The starting design is a 125-residue nanobody, modelled against a helical face of an acyl carrier protein from Streptosporangiales and a short strand beside it. Both the structures and the changes in binding described here come from computer prediction, with nothing measured in the lab.

Target sequence: MSPSEENVTAELMTFVRTRFLDGDPGGELEETSPLLEWGVLDSINSAVLLTFLNERWGDDVDLETIAARDFATVRGIAAMICARSAYPRSATSRSSSATS

Starting nanobody: EVQLVESGGGLVQPGGSLRLSCAASGVTFRPNAMGWFRQAPGKGREFVATHSNEGGGVRTNYADSVKGRFTISRDNAGNSVYLQMNSLRAEDTAVYYCLFGDLDFSPGGYFRQYWGQGTQVTVSS

The two are predicted to dock like this:
């Protein structure tokens, strides 16, 4: 079942709040917050986030290479996931024998 | 082509230690993010430890469940990463995967990540 942008956004907001912002006690995170400019997404946090995206949506969406611009906001990340999941054929298959 | 190979897994008793290694081949870049993740049977892949060498020094991060017991390190040549696992518990049983990241934060940059095939760690008496 293809993910809705609203559901993907909600999952990502929760992940960013809990993993990178100590639960966001000040309530400062919005889906348009500039994650790269705030320094929330450094190289460590970006790798953690990419792993979560691949674990959660990697079977449905090809996330091997992602433009850094798509990581600027939670909204942007959600839009990228939903756009890639709308392909007429499975975007998660690379015609390879990749295994976990 | 980039290939990551994990080694050092095995069967160990609770309280024991293992050292996992991850070696990369085919890498023509210096990874700016390296890490270890694990997956227990029937569960999703879980973050364990990451190592970054940006911002004027080494930064490491650990899952709360492994803090004080696990240490991530990297050789200075940059193509190997290690996980020293001490005081192992049954809950640490999983397939452990290494991650190398090539993360370009510039405008027009791209994020790439590479995974190994995994090494089994089993903690059982």

Numbering runs sequentially along each chain, without an antibody scheme. The nanobody's CDR1 and CDR2 loops gather around target D42, S43 and I44, where its R59 forms a salt bridge with D42. Framework residues F37 and F47 rest on target T51 and V48. CDR3 reaches from the helix to the strand, with G109 and F111 making backbone hydrogen bonds to target A68 and I66. Substitutions are always in the nanobody, and each mutant is compared with the baseline, the best design so far.

What does L99I+D104G+F111L+R112D, all in CDR3, do? It ranks worse, and the starting design stays. L99 and D104 only graze the target, while F111 lies against target L50, A68 and F71, and R112 against T65. The mutant has no reliable modelled pose, so the loss cannot be traced to any one substitution.

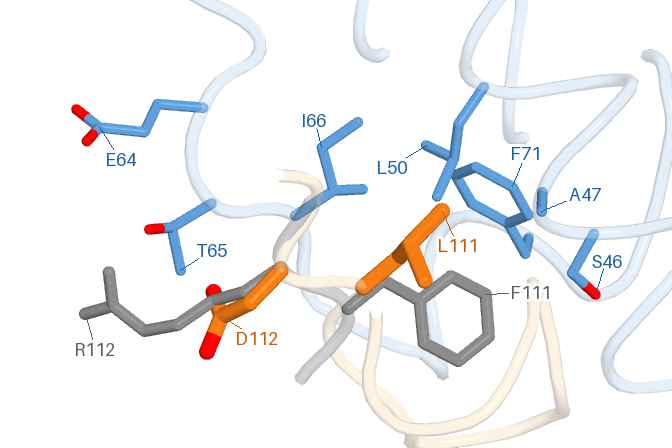
F111L and R112D overlaid on the earlier pose near target L50, T65 and F71, with old side chains gray, new ones orange and target residues blue. The close-ups each come from a single predicted structure, whose polar contacts are dashed; some don't hold up in repeat predictions, and the text doesn't count them.

How does L103F in CDR3 fare? It is predicted to improve binding and becomes the baseline. Leucine reaches only target S43, whereas phenylalanine covers S43, S46 and A47. These small residues probably leave room for a broad ring to lie against the helix, outweighing the contact that F111 loses with target L50.

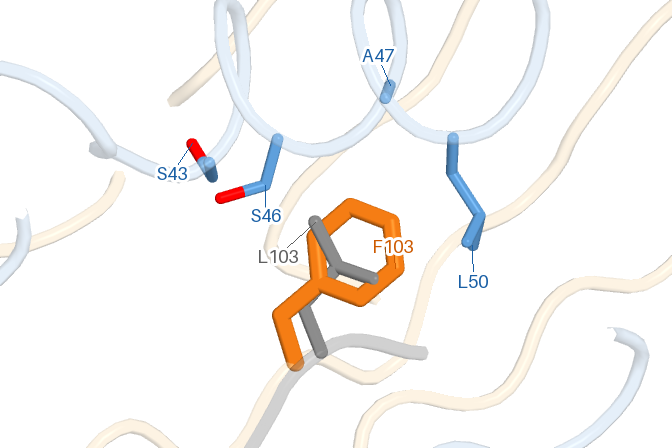
L103F beside target S43, S46, A47 and L50.

What about G109I, further along CDR3? This is a large predicted loss. Glycine's backbone bonds to that of target A68, and with isoleucine the nanobody cannot be placed with confidence. Glycine fits tight spaces and adopts backbone angles that other residues resist, either of which may matter here.

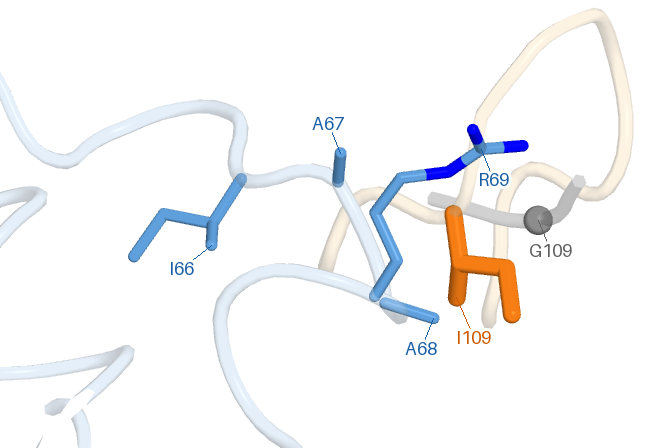
G109I overlaid on the earlier pose near target A67 and A68.

How does N32D+F111L, spanning CDR1 and CDR3, compare? It is superior by the score, and both substitutions are carried forward. L111 keeps the backbone bond to target I66 and the contact with F71, but gives up A68. D32 only brushes target S43, where asparagine made a backbone hydrogen bond, and framework W115 gains target T51. These contacts do not clearly explain the gain, though F111L evidently can belong to a better design.

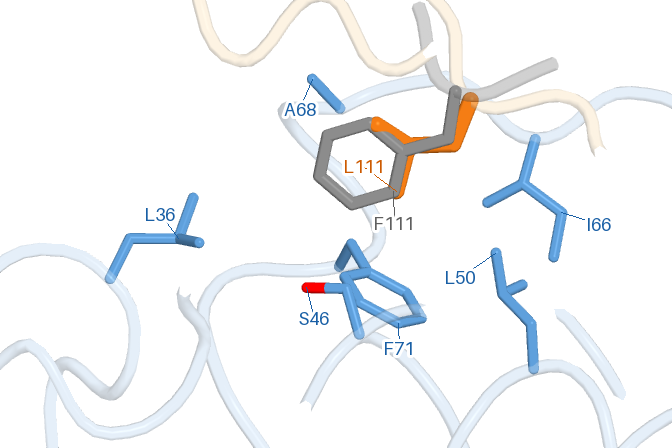
F111L among target L50, I66, A68 and F71.

What comes of E54R+L99F+F103Y+S106N in CDR2 and CDR3? The set is predicted to be tolerated, ranking about level, and is not adopted. R54 still touches target S43 but lacks glutamate's hydrogen bonds to it. Y103 covers the same helix residues as phenylalanine, F99 stays on target A47, and N106 remains peripheral. Most contacts survive, though opposing effects could be cancelling.

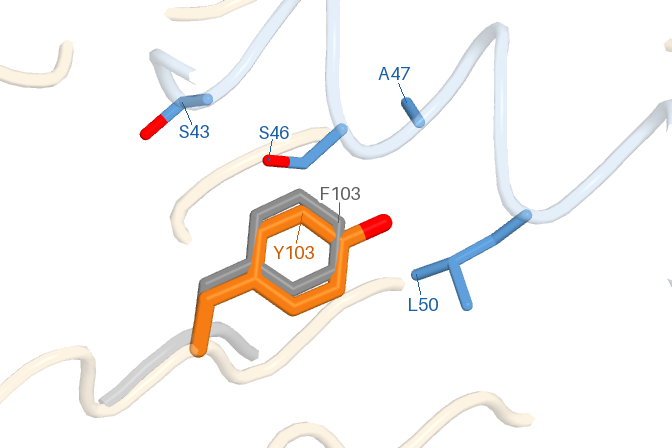
F103Y against target S43, S46, A47 and L50.

Where does D32N+F105I, in CDR1 and CDR3, rank? It falls below the baseline. The restored N32 sits closer against target S43, but I105 retains only L36 of the target L36, S43 and S46 that phenylalanine spans. The shorter, branched side chain may leave that surface underfilled, although the two substitutions are not separated.

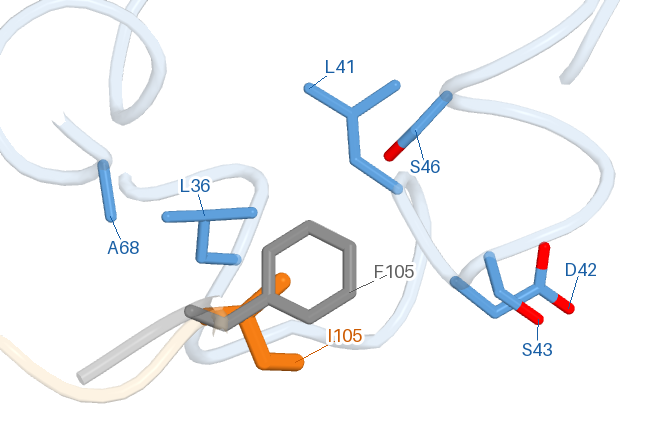
F105I near target L36, S43 and S46.

What is the effect of S52W+E54Q in CDR2? The pair is predicted to impair binding. Tryptophan extends from target I44 onto A47 and V48, while Q54 touches I44 in place of hydrogen bonding to S43. The R59 salt bridge and the contact between F103 and target S46 also disappear, so the added bulk may gain surface at its neighbours' expense.

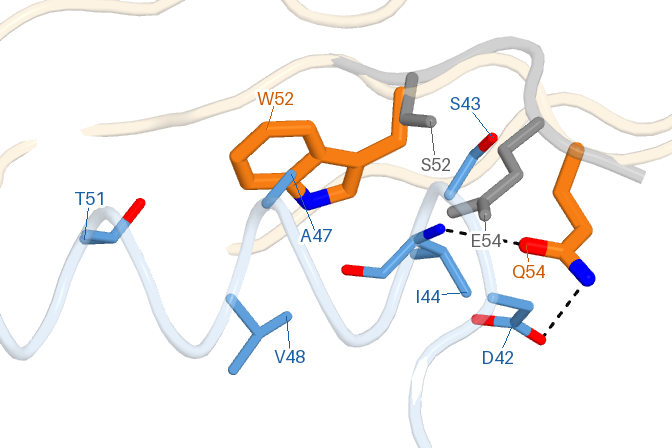
S52W and E54Q near target S43, I44, A47 and V48, with the old binder overlaid on the new pose.

How does R59K+G101L+Y110E+Q113T, across CDR2 and CDR3, turn out? It is predicted to be advantageous, and all four substitutions join the baseline. L101 lays a hydrophobic side chain on target A47 and L50, where glycine had no steady contact. T113 trades target L50 for a backbone bond to E64, extending the pairing along the strand. K59 gives up the salt bridge for contact with target I44, and E110 keeps T65 but loses A67.

The pose also shifts: framework F37 gains target N54 and E55, and D32 makes a backbone hydrogen bond to S43. Better helix coverage and longer backbone pairing are plausible reasons for the gain, but no substitution can take the credit alone.

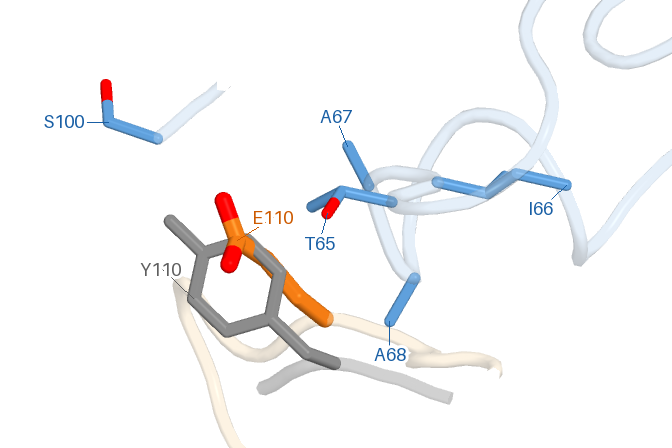
Y110E beside target T65, I66 and A67.

What happens with L99N+F105L in CDR3? The mutant is far inferior by the score. F105 now nestles among target L36, L41, S46 and F71, and leucine reaches only L36. N99 loses a faint contact with target T51, and the nanobody shifts, taking F37 off N54 and E55. The result resembles the one with I105, again with a second substitution clouding the cause.

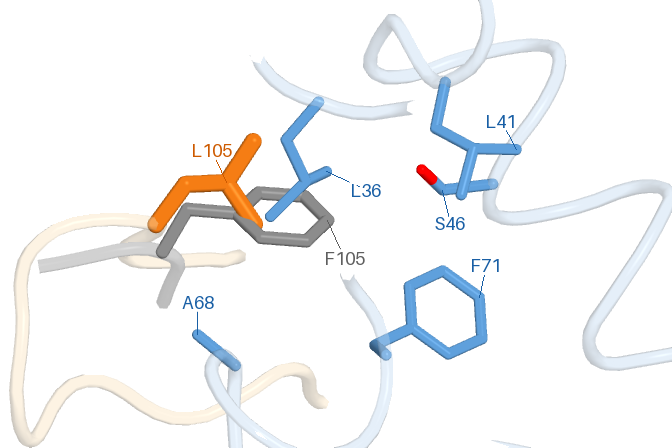
F105L near target L36, L41, S46 and F71.

How is binding predicted to respond to S52L+G109V, in CDR2 and CDR3? It is severely impaired, and no dependable pose emerges. In the baseline, S52 rests on target I44 and G109 bonds to A68. Valine branches close to the backbone, as isoleucine does, so it may repeat the trouble at 109, but L52 could contribute too.

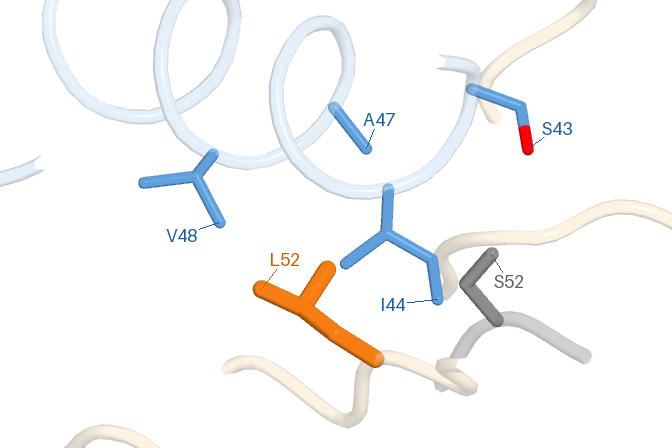
S52L near target S43, I44, A47 and V48.

What does F105Y do by itself? It is predicted to be highly damaging. Tyrosine keeps target L36 and hydrogen bonds to S46, but loses L41 and F71. The pose shifts, undoing the contacts of D32 with target S43 and of F37 with N54 and E55. A hydroxyl probably fits poorly in this mostly hydrophobic recess, even when it finds a partner.

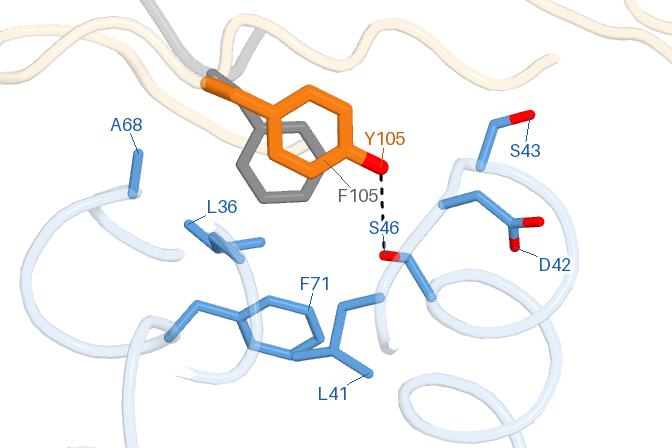
F105Y among target L36, L41, S46 and F71.

How does G109D alone compare? It ranks far worse. No trustworthy pose remains in which to look for the backbone bond to target A68. Since charged aspartate fares as poorly as hydrophobic isoleucine, the likely problem is having a side chain here at all.

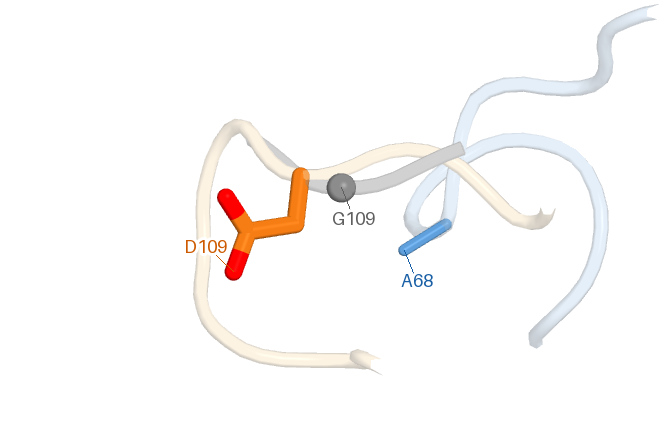
G109D beside target A68.

What follows from D32N+K59R+F103L+T113S, spread over all three loops? A large loss is predicted. R59 regains the salt bridge to target D42, and S113 keeps the backbone bond to E64 and adds another hydrogen bond. However, L103 withdraws from target S46 and A47, N32 loses its bond to S43, and framework contacts with N54 and E55 vanish. The new polar bonds apparently cannot compensate, and the shrinkage at 103 agrees with the earlier preference for phenylalanine.

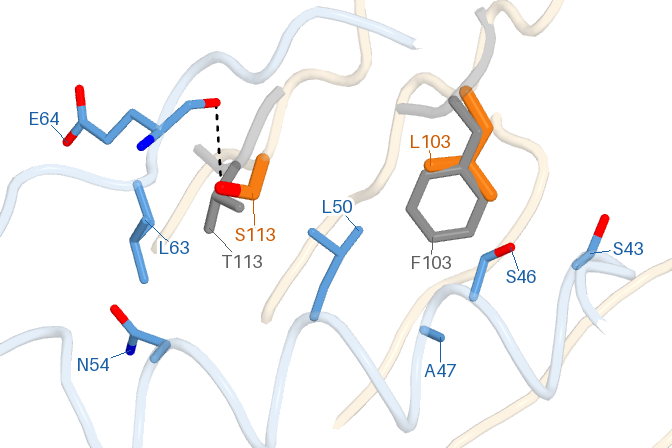
F103L and T113S near target S43, S46, A47 and E64.

What about F105H on its own? It ranks well below the baseline, by a wide margin. Histidine merely skims target L41 and A68, and the pose shifts with the same losses seen for tyrosine. A smaller, polar ring seems unable to fill the recess. Together, the variants at 105 suggest a need for both phenylalanine's shape and its nonpolar character.

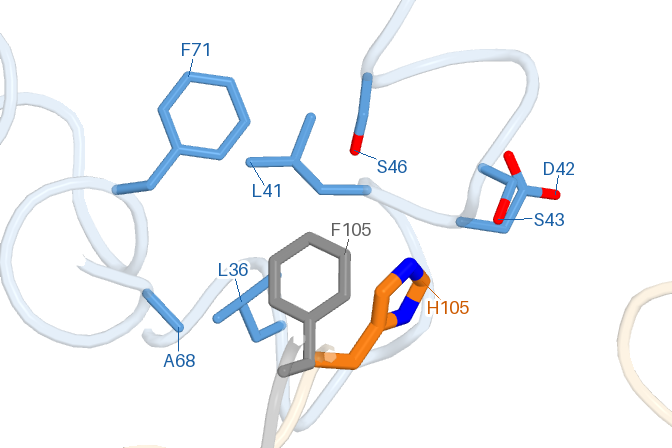
F105H near target L36, L41, A68 and F71.

How does A33P+F103Y, in CDR1 and CDR3, do? It is predicted to be very damaging. A33 lightly touches target A47, whereas proline presses on S43. Y103 keeps only target S43, losing S46 and A47, and the neighbouring D32 bond to S43 goes. Tyrosine appeared at 103 in a tolerated mutant, so the cause may be proline's rigid backbone or the baseline's altered pose.

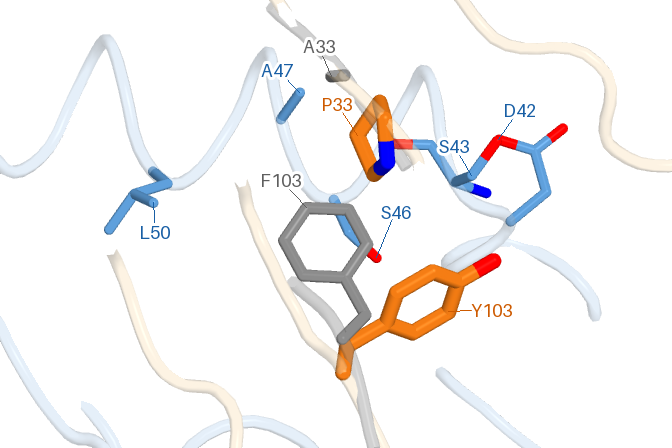
A33P and F103Y near target S43, S46 and A47.

What results from D32N+N53L+D104M+G109N, touching every loop? The predicted loss is large, and the complex cannot be modelled reliably. N53 and D104 are marginal contacts in the baseline, while D32 and G109 make backbone bonds to target S43 and A68. Losing glycine could suffice, given its single substitutions, though the other three changes are not cleared.

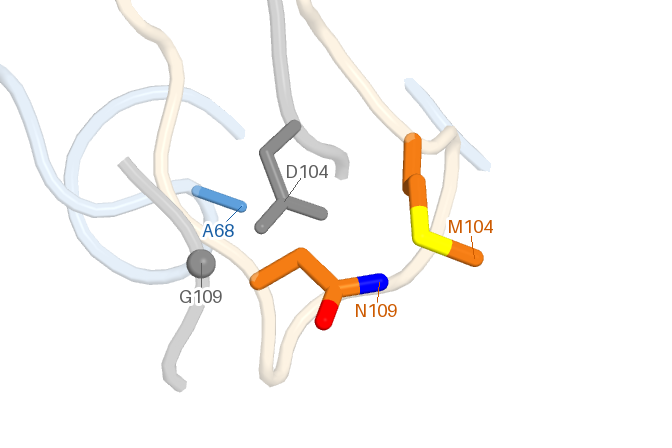
G109N and D104M near target A68.

Where does E110D+L111Y in CDR3 stand? It is much inferior by the score, with no convincing placement on the target. E110 normally lies on target T65, and L111 bonds to I66 while touching A68 and F71. Phenylalanine was accommodated at 111 earlier, so tyrosine's hydroxyl is a more likely culprit than its ring, and the shorter D110 may also disturb the pairing.

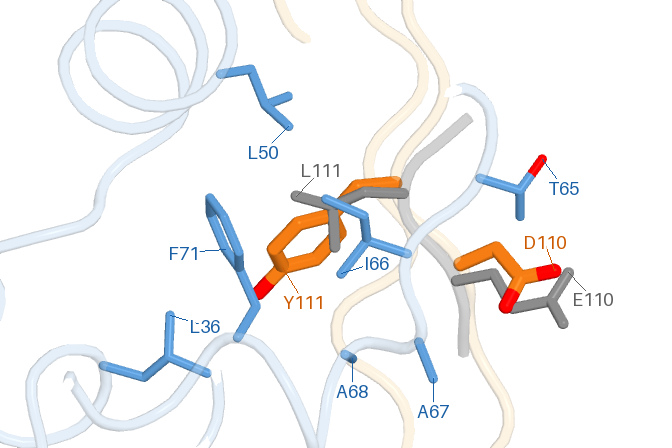
E110D and L111Y near target T65, I66, A68 and F71.

What does S52P alone do in CDR2? It is predicted to impair binding sharply. Proline loses serine's contact with target I44, and the nanobody shifts, breaking the D32 bond to S43 and the F37 contacts with N54 and E55. Proline restricts the backbone and has no amide hydrogen, so it may reshape the loop.

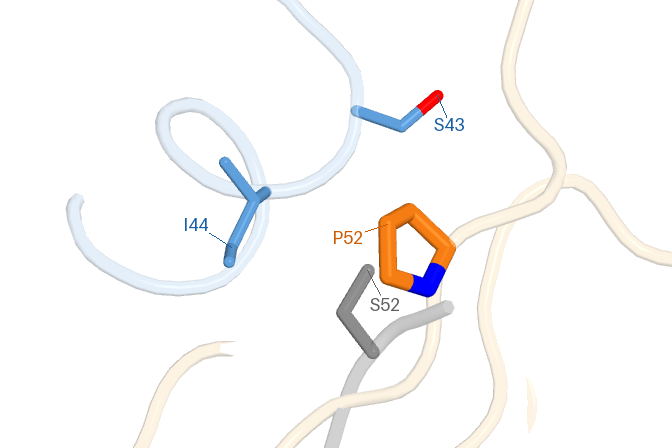
S52P beside target S43 and I44.

How does T113H in CDR3 fare? It ranks far worse. Histidine hydrogen bonds to target N54 and touches E64, but the backbone bond to E64 is gone. The pose shifts, again costing those D32 and F37 contacts. The ring may push the two backbones out of alignment.

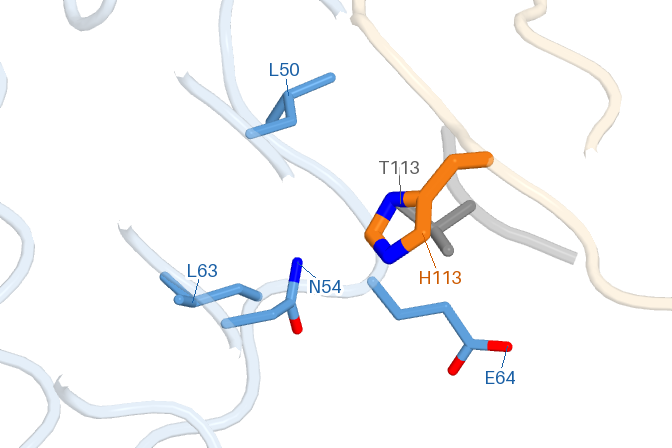
T113H near target N54, L63 and E64.

The best design overall is therefore N32D+R59K+G101L+L103F+Y110E+F111L+Q113T. It ranks far better than the start, with a predicted interface of moderate confidence.

Final nanobody: EVQLVESGGGLVQPGGSLRLSCAASGVTFRPDAMGWFRQAPGKGREFVATHSNEGGGVKTNYADSVKGRFTISRDNAGNSVYLQMNSLRAEDTAVYYCLFLDFDFSPGGELRTYWGQGTQVTVSS

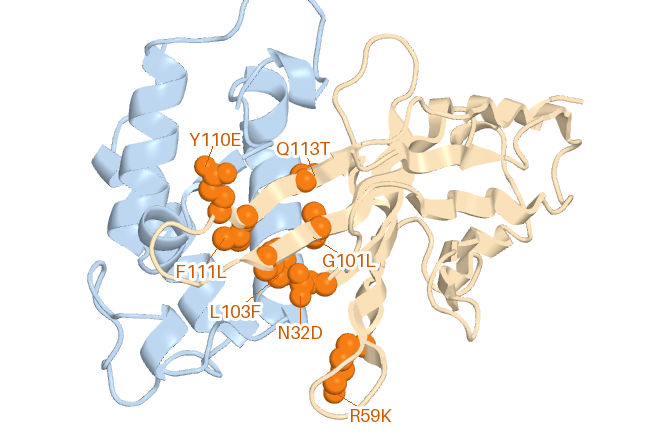
The final complex, with the target pale blue, the nanobody pale orange and side chains that differ from the start as orange spheres.

The predictions favor a binder that covers this target's helix with nonpolar side chains and pairs its backbone with the adjacent strand. On the nanobody, that means phenylalanine at 105 among target L36, L41, S46 and F71, and phenylalanine at 103 across S43, S46 and A47. Leucine at 101, against target A47 and L50, fits the pattern but was never tested alone. Positions 109, 111 and 113 bond to the backbone of target A68, I66 and E64. Glycine is strongly favored at 109, while a hydrophobic residue at 111 and a compact threonine at 113 appear to suit the pairing.

Around this core, the favored pose keeps a small serine at 52 against target I44, D32 bonded to S43, and framework F37 on T51, N54 and E55. The predictions argue against any side chain at 109, polar or smaller replacements at 105, proline and perhaps bulk at 52, and histidine at 113. They also discourage gaining a hydrogen bond or salt bridge at the cost of hydrophobic fit or backbone pairing.